# Editing a nanobody against a Phaeodactylibacter DinB family protein

The surface this nanobody covers on its target, a DinB family protein from Phaeodactylibacter, combines a helical face of hydrophobic residues and lysines with a short strand and neighboring loops.

Target: MSKKKTLKHLDRADQRLSALLRHLDSRDNATLNQQPSTGGWSVIQIMHHLILAEKASLGYVQKKLSFNPTLKKAGIAAEYRLQLVNLLFLLPKPFQAPAGVGDEALPKEADYQTTKEEWLNNRRALRAFLADLPDERFGRELYKHPLAGKMTLSGMVRFFGTHVKRHLGQIDRTLKDVEA

Starting nanobody: QVQLVESGGGSVQAGGSLRLSCAASGSISDIFAMGWFRQAPGKEREGVAALNTNVGITYYANSVKGRFTVSLDNAKNTVYLQMNSLKPEDTALYYCAAADGWWFGTISTRFFDYWGQGTQVTVSA

Computed backbone of the complex, before any changes:
């Protein structure tokens, strides 16, 4: 049951990613690598930010499993913490999210097709990992979101989807600026 | 619980080099980032460098980029800070820190859960 629900959430996250990639496929590397005139990340850098968050999250889960941990059954508190973090991102600057990945973790320039293939490969690896994991793991607190705290793998996969969604506006604003 | 033990501090003339070490022990499963902070007398503790232990991504404060290098020995659970071209303004108590979480390349104190006692670095003109 929980494994099937988690894979269904991954289907949704992959659909959102596919839609984003189709939107970007018509642009050349120069456009996608150009930083906006107002400052901030290029589209390629936003993609790498999202990729790194997903890689670090899966790495966290895999490392936790390597220690054969005793895991607590997940409750509803994790969902409330995630919703609160999402709400706090709408507030003025004093409620900033943790600093996350800084600019230096992101490449200054990268090839779009290579970046796209890395993301798709990572999503395929995630799907294989989830499919192979014993079902009893899916009801336990195996993941820790840096702001929302401990949650299930279903919560982690939903975060991947909502994280992409949160950056769609930023991507569109960046494209508008660099294509002006 | 995680214990962090710093070593390698000392006195050096400007332009010199030092290498700090920080060995982690205890609940290693709680460590997903390691980093270095510093505090000069009368100043706030500031981030210097950090890395994510799973993906190896690094972060450096602007004041140390190109001069300092953070690295990790996973087998020994030890993070290093190689400090080159040292300046008198680098004089501070240097703290090792570790985080229980997935965020990488961050040097904000609010992300770091475990702290060492510090090792003094003194750079004379």
């Amino acid at each position: 049951m929980s494994k099937k629900k988690t894979l269904k959430h991954l289907d949704r996250a992959d659909q959102r990613l596919s839609a984003l990639l189709r939107h970007l496929d018509s642009r050349d590397n120069a456009t996608l690598n150009q930083q906006p005139s107002t400052g901030g990340w290029s589209v390629i850098q936003i993609m790498h930010h999202l990729i790194l968050a997903e890689k670090a999250s899966l790495g966290y889960v895999q490392k936790k499993l390597s220690f054969n941990p005793t895991l607590k059954k997940a409750g509803i508190a994790a969902e409330y913490r995630l919703q609160l973090v999402n709400l706090l991102f709408l507030l003025p600057k004093p409620f900033q999210a943790p600093a996350g990945v800084g600019d230096e973790a992101l490449p200054k320039e990268a090839d779009y097709q290579t970046t796209k293939e890395e993301w798709l490969n990572n999503r395929r690896a995630l799907r294989a990992f989830l499919a192979d994991l014993p079902d009893e793991r899916f009801g336990r607190e195996l993941y820790k979101h840096p702001l929302a705290g401990k949650m299930t793998l279903s919560g982690m996969v939903r975060f991947f989807g909502t994280h992409v969604k949160r950056h769609l506006g930023q991507i569109d604003r960046t494209l508008k600026d660099v294509e002006a | 619980q995680v214990q962090l033990v710093e070593s390698g501090g000392g006195s050096v003339q400007a332009g010199g080099s030092l290498r700090l070490s920080c060995a982690a022990s205890g609940s290693i499963s709680d460590i997903f980032a390691m980093g270095w902070f510093r505090q000069a007398p009368g100043k706030e503790r500031e981030g210097v460098a950090a890395l994510n232990t799973n993906v190896g991504i690094t972060y450096y404060a602007n004041s140390v980029k190109g001069r300092f290098t953070v690295s990790l020995d996973n087998a020994k659970n030890t993070v290093y800070l190689q400090m080159n071209s040292l300046k008198p303004e680098d004089t501070a108590l240097y703290y090792c820190a570790a985080a229980d979480g997935w965020w990488f390349g961050t040097i904000s104190t609010r992300f770091f859960d475990y702290w060492g006692q510090g090792t003094q670095v003194t750079v004379s003109a």

Numbering runs sequentially along each chain, without an antibody scheme. All structures and outcomes here are computed, and none has been tested experimentally. Each mutant is made from, and compared with, the best design so far, called the incumbent. Edits always affect the binder, whose three binding loops are CDR1, CDR2 and CDR3.

## Ile28 to Thr and Arg110 to Leu

Changing Ile28 to Thr and Arg110 to Leu has a strongly unfavorable effect on predicted binding. In CDR1, Ile28 rests against target Phe67, while Arg110 in CDR3 has no lasting contact. Threonine offers an aromatic ring less hydrophobic surface, but the mutant cannot be placed reliably and the two effects are entangled. Both edits are dropped.

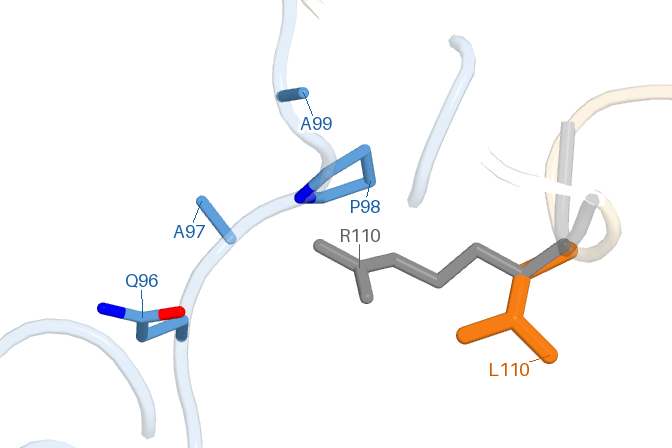
Arg110 to Leu, overlaid on the earlier pose near target Gln96 to Ala99, with the old side chain gray, the new one orange and target residues blue. These views use one predicted model apiece and draw its polar contacts as dashes; the discussion ignores those that don't recur across predictions.

## Arg110 to Leu

If only Arg110 is changed to Leu, the binder is expected to bind less strongly, and the edit is rejected. The pose is again uncertain, and no lost arginine contact explains why. This loss is milder than the pair's, suggesting that Ile28 to Thr adds its own cost.

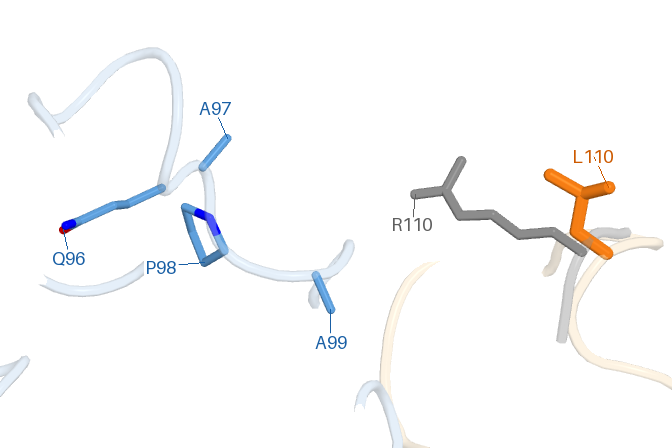
Arg110 to Leu beside target Gln96, Ala97, Pro98 and Ala99.

## Asp30 to Tyr and Phe111 to Trp

Together, Asp30 to Tyr and Phe111 to Trp severely compromise predicted affinity. Asp30 in CDR1 forms a salt bridge with target Lys64, which neutral tyrosine cannot replace. Phe111 in CDR3 has no persistent contact to lose, though a larger ring could disturb its loop. No dependable pose emerges, and neither edit is kept.

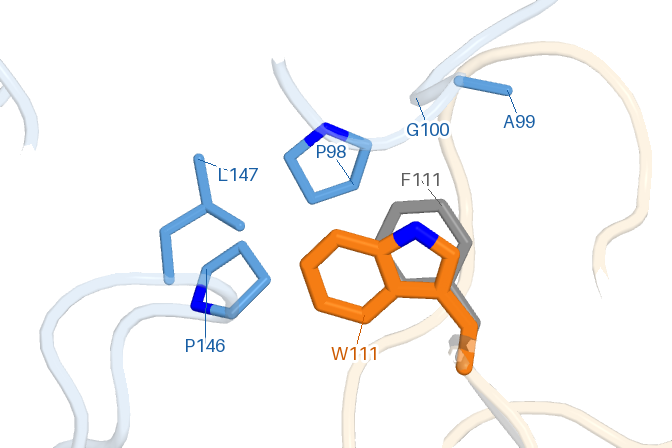
Phe111 to Trp, overlaid on the earlier pose near target Pro98, Pro146 and Leu147.

## Asp30 to Met and Gly101 to Pro

The mutant with Asp30 to Met and Gly101 to Pro is predicted to grip far less tightly and is discarded. Methionine also removes the charge that pairs with target Lys64. Gly101 in CDR3 only grazes target Tyr60, but proline restricts the backbone there. With no trustworthy pose, either edit could be responsible.

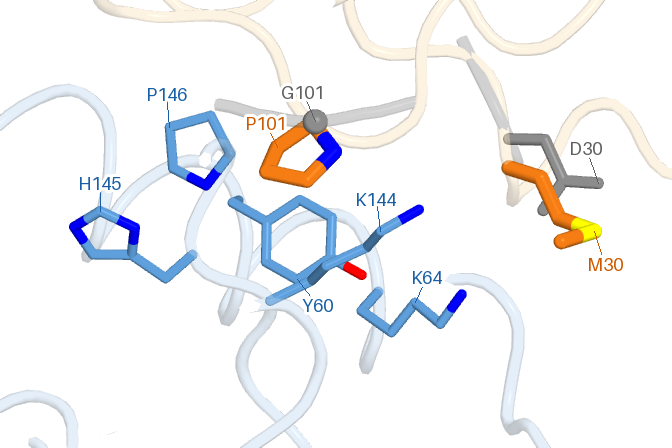
Gly101 to Pro and Asp30 to Met with target Tyr60, Lys64, Lys144 and Pro146.

## Thr106 to Ala

With Thr106 changed to Ala, the binder outperforms the incumbent in predicted binding and replaces it. The CDR3 threonine skims target Ala99 and Gly100, whereas alanine settles against target Pro98. Binder Asp100 also gains a hydrogen bond to target Tyr60, and binder Asp113 a salt bridge to target Lys144. The smaller side chain may let the whole loop seat better.

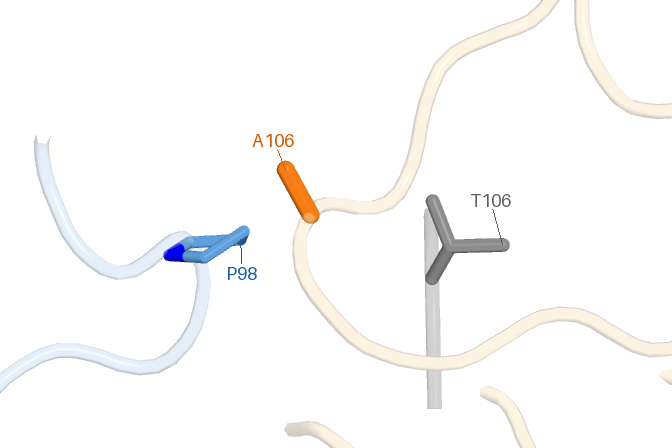
Thr106 to Ala beside target Pro98, with the old binder overlaid on the new pose.

## Phe32 to Leu and Asp100 to Ala

The computed verdict on Phe32 to Leu with Asp100 to Ala is a large loss. Phe32 in CDR1 lies against target Tyr60, Lys63 and Lys64. Asp100 in CDR3 hydrogen-bonds to target Tyr60, pairs with Lys64 and makes a backbone hydrogen bond with Lys144. Losing either the broad ring or the charge could explain why the mutant finds no reliable pose. The incumbent stays.

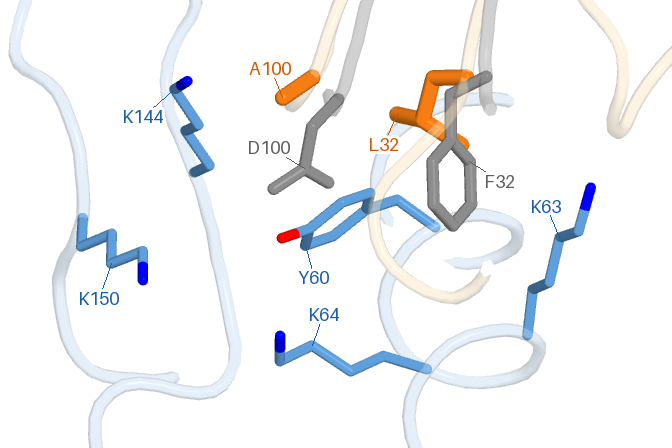
Asp100 to Ala and Phe32 to Leu with target Tyr60, Lys63, Lys64 and Lys144.

## Val55 to Asp and Phe111 to Pro

Val55 to Asp with Phe111 to Pro is unfavorable for predicted binding. Val55 in CDR2 sits on target Ala56, a nonpolar partner poorly suited to a carboxylate. Phe111 now brushes target Pro146 and Leu147, and proline could reshape CDR3 there. The mutant's placement is too uncertain to separate these possibilities, and it is set aside.

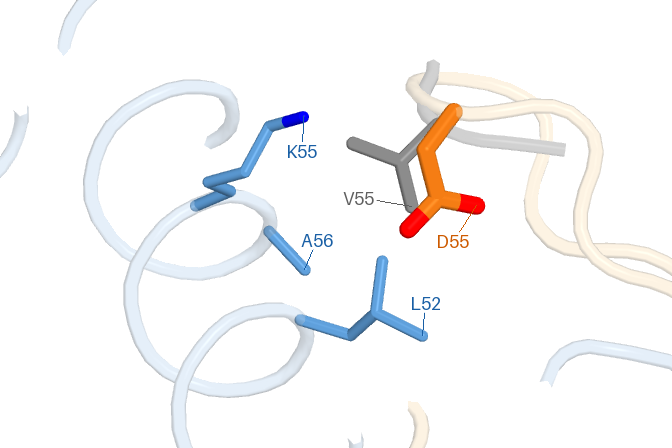
Val55 to Asp, overlaid on the earlier pose near target Leu52, Lys55 and Ala56.

## Val55 to Ile and Trp102 to Pro

Given Val55 to Ile and Trp102 to Pro, the binder is expected to bind more strongly, and both edits carry forward. Isoleucine keeps target Ala56 and reaches Lys55 too. In CDR3, tryptophan covers target Ala53, Ala56, Pro146 and Phe159, whereas proline lies against Tyr60, Tyr143, Lys144 and Pro146.

Binder Asp100 trades its previous bonds for a salt bridge with target Lys144. Binder Asn54 gains a hydrogen bond to the backbone of target Gly59, and binder Tyr59 meets target Glu104. Longer reach and a stiffer loop may both help, but neither edit is isolated.

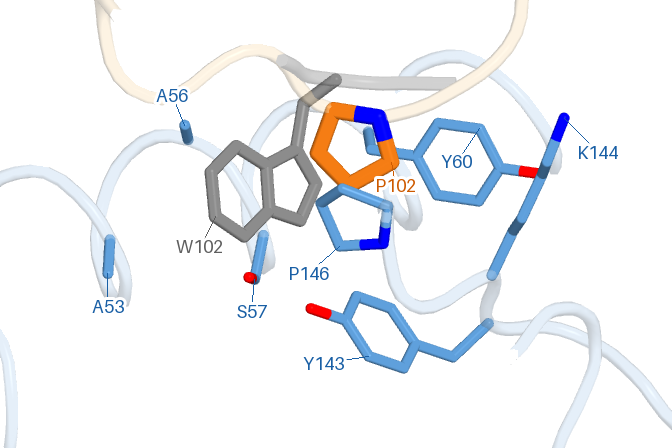
Trp102 to Pro among target Ala56, Tyr60, Tyr143, Lys144 and Pro146.

## Ser29 to Phe and Ile31 to Pro

The combination of Ser29 to Phe and Ile31 to Pro sharply reduces predicted affinity and is rejected. Phenylalanine does not hold serine's contact with target Phe67. Proline, which lacks an amide hydrogen and constrains the chain, loses isoleucine's backbone hydrogen bond to target Lys63. CDR1 appears to shift, with binder Asp30 switching from target Lys64 to Lys63. Binder Asp100 also loses its salt bridge.

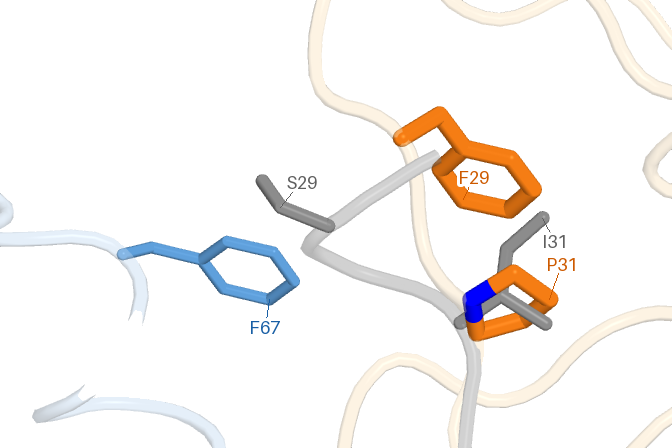
Ile31 to Pro and Ser29 to Phe near target Phe67.

## Pro102 to Ser and Ile107 to Phe

The form carrying Pro102 to Ser and Ile107 to Phe has a looser predicted grip, so the incumbent stands. Serine keeps target Tyr60 and Tyr143 and forms a backbone hydrogen bond with Lys144, but gives up Pro146. In CDR3, Ile107 has no regular contact, and phenylalanine merely grazes target Gly100. The added hydrogen bonding may not repay the lost rigidity, or the new ring may fit poorly.

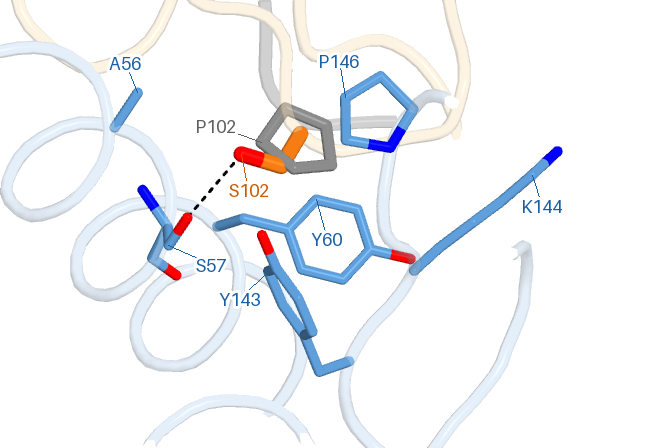
Pro102 to Ser among target Tyr60, Tyr143, Lys144 and Pro146.

## Ile31 to Trp

The Ile31 to Trp mutant falls far below the incumbent in predicted binding and is dropped. The backbone hydrogen bond to target Lys63 survives, but binder Asp30 loses target Lys64 and binder Pro102 loses target Pro146. Tryptophan adds no contact, so its bulk probably acts by displacing other parts of the binder.

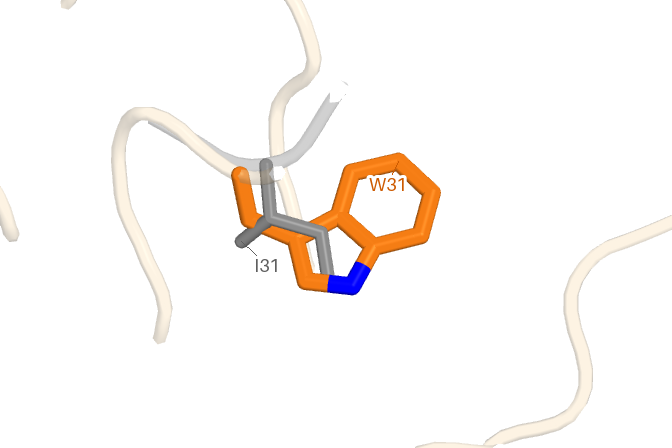
Ile31 to Trp, with no target residue near enough to draw.

## Gly105 to Ile

For Gly105 to Ile, the computed verdict is roughly neutral, and glycine stays. This CDR3 glycine lightly touches target Gly100, Val101 and Ala105, while isoleucine leans on Pro146. Binder Asp100 exchanges target Lys144 for Tyr60 and Lys64, and binder Pro102 also leaves Lys144. The gains and losses seem to cancel.

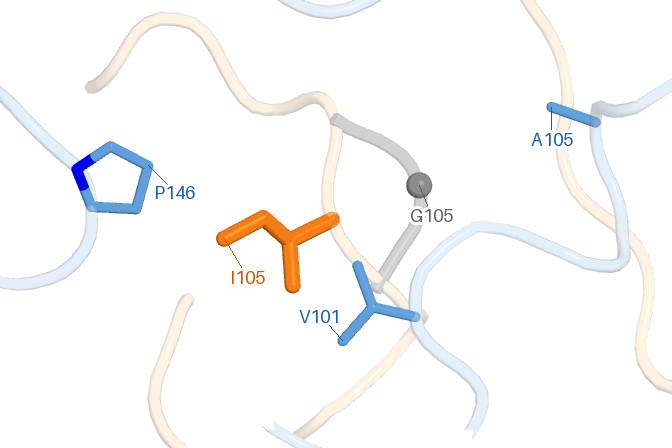
Gly105 to Ile near target Val101, Ala105 and Pro146.

## Ser29 to His

Ser29 to His has a favorable effect on predicted binding and joins the incumbent. Both residues touch target Phe67, and no other contact changes. Histidine's ring may meet that aromatic surface better, although the earlier phenylalanine, paired with Pro31, shows that a ring is no guarantee.

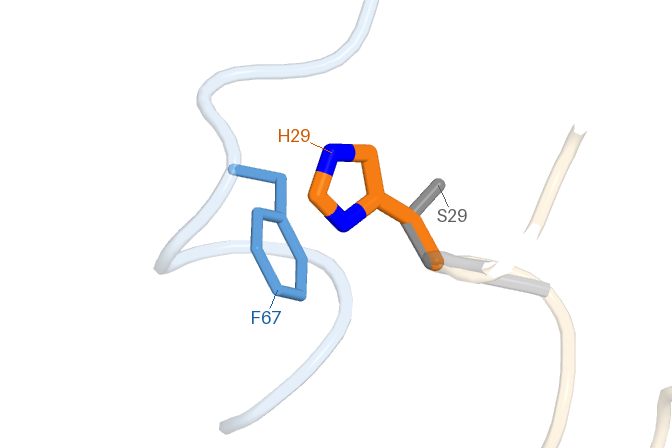
Ser29 to His beside target Phe67.

## Asn54 to Val and Gly101 to Ala

If Asn54 becomes Val and Gly101 becomes Ala, predicted binding strengthens, and both are adopted. In CDR2, valine gives up asparagine's hydrogen bond to target Gly59 and its contact with Lys63, and simply rests on Gly59. Alanine presses against target Lys144 and Pro146, while binder Pro102 leaves Pro146. A methyl group may fill space here without proline's backbone constraint, though the credit cannot be divided.

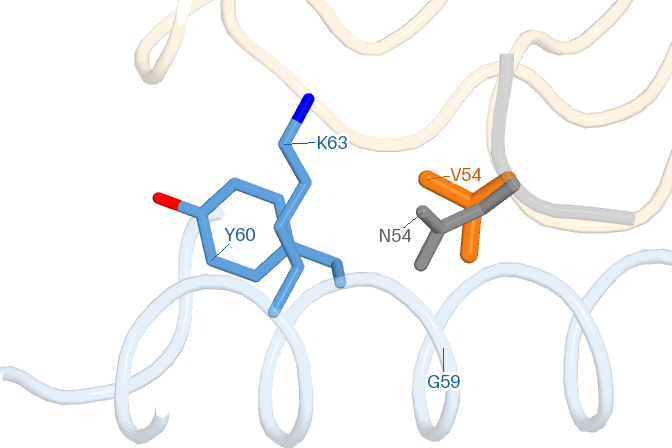
Asn54 to Val near target Gly59, Tyr60 and Lys63.

## Ser108 to Thr

Changing Ser108 to Thr compromises predicted affinity, so serine is retained. Neither CDR3 residue has a steady target contact. However, backbone hydrogen bonds from binder Gly105 to target Ala105 and from binder Ile107 to target Asp103 disappear, as does binder Tyr59's contact with Asp103. Threonine's branching may bend the loop out of alignment.

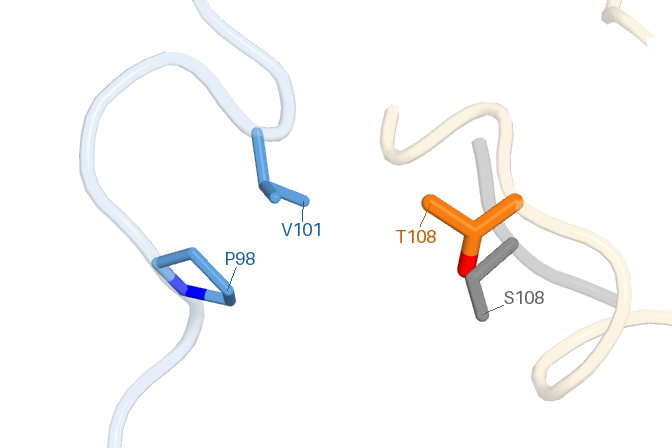
Ser108 to Thr near target Pro98 and Val101.

## Phe104 to Asn

The Phe104 to Asn form is predicted to grip about as tightly as the incumbent, which is kept. This CDR3 phenylalanine covers target Ala53, Ala56, Pro146 and Phe159, while asparagine touches Leu52 and Ala53. The contacts do not explain why losing the ring costs so little.

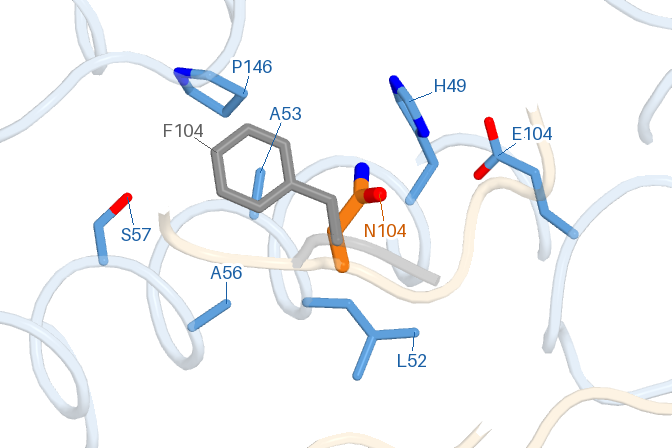
Phe104 to Asn among target Leu52, Ala53, Ala56 and Pro146.

## What the target wants from a binder

The best design carries His29, Val54, Ile55, Ala101, Pro102 and Ala106. Its interface is modelled with confidence, and its predicted binding is far better than the starting nanobody's.

Final nanobody: QVQLVESGGGSVQAGGSLRLSCAASGSIHDIFAMGWFRQAPGKEREGVAALNTVIGITYYANSVKGRFTVSLDNAKNTVYLQMNSLKPEDTALYYCAAADAPWFGAISTRFFDYWGQGTQVTVSA

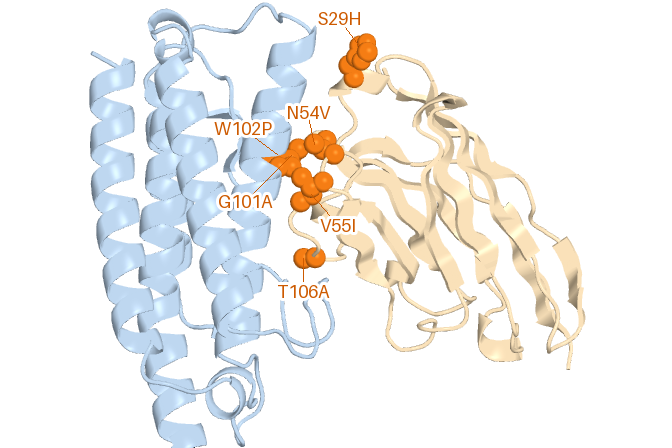
The final complex, with the target pale blue, the binder pale orange and side chains that differ from the start as orange spheres.

In CDR1, the predictions favor histidine at 29 against target Phe67, and isoleucine at 31 with its backbone bonded to target Lys63. They also favor keeping binder Phe32 on target Tyr60 and the two aspartates, binder Asp30 and Asp100, opposite target Lys64 and Lys144, although those three were only edited in pairs.

Along the helical face, they favor aliphatic side chains at binder positions 54, 55 and 57, with Tyr59 against the target loop at Asp103 and Glu104. In CDR3, compact Ala101 and Pro102 suit the region around target Lys144, and alanine suits position 106. Positions 104 and 105 tolerate the substitutions tried.

The edits to avoid, by these predictions, include tryptophan at 31, threonine at 108 and leucine at 110, and probably any that remove the aspartate charges or put a charge at 55. Side chains with little target contact still deserve care, because they appear to position the loops that do the binding.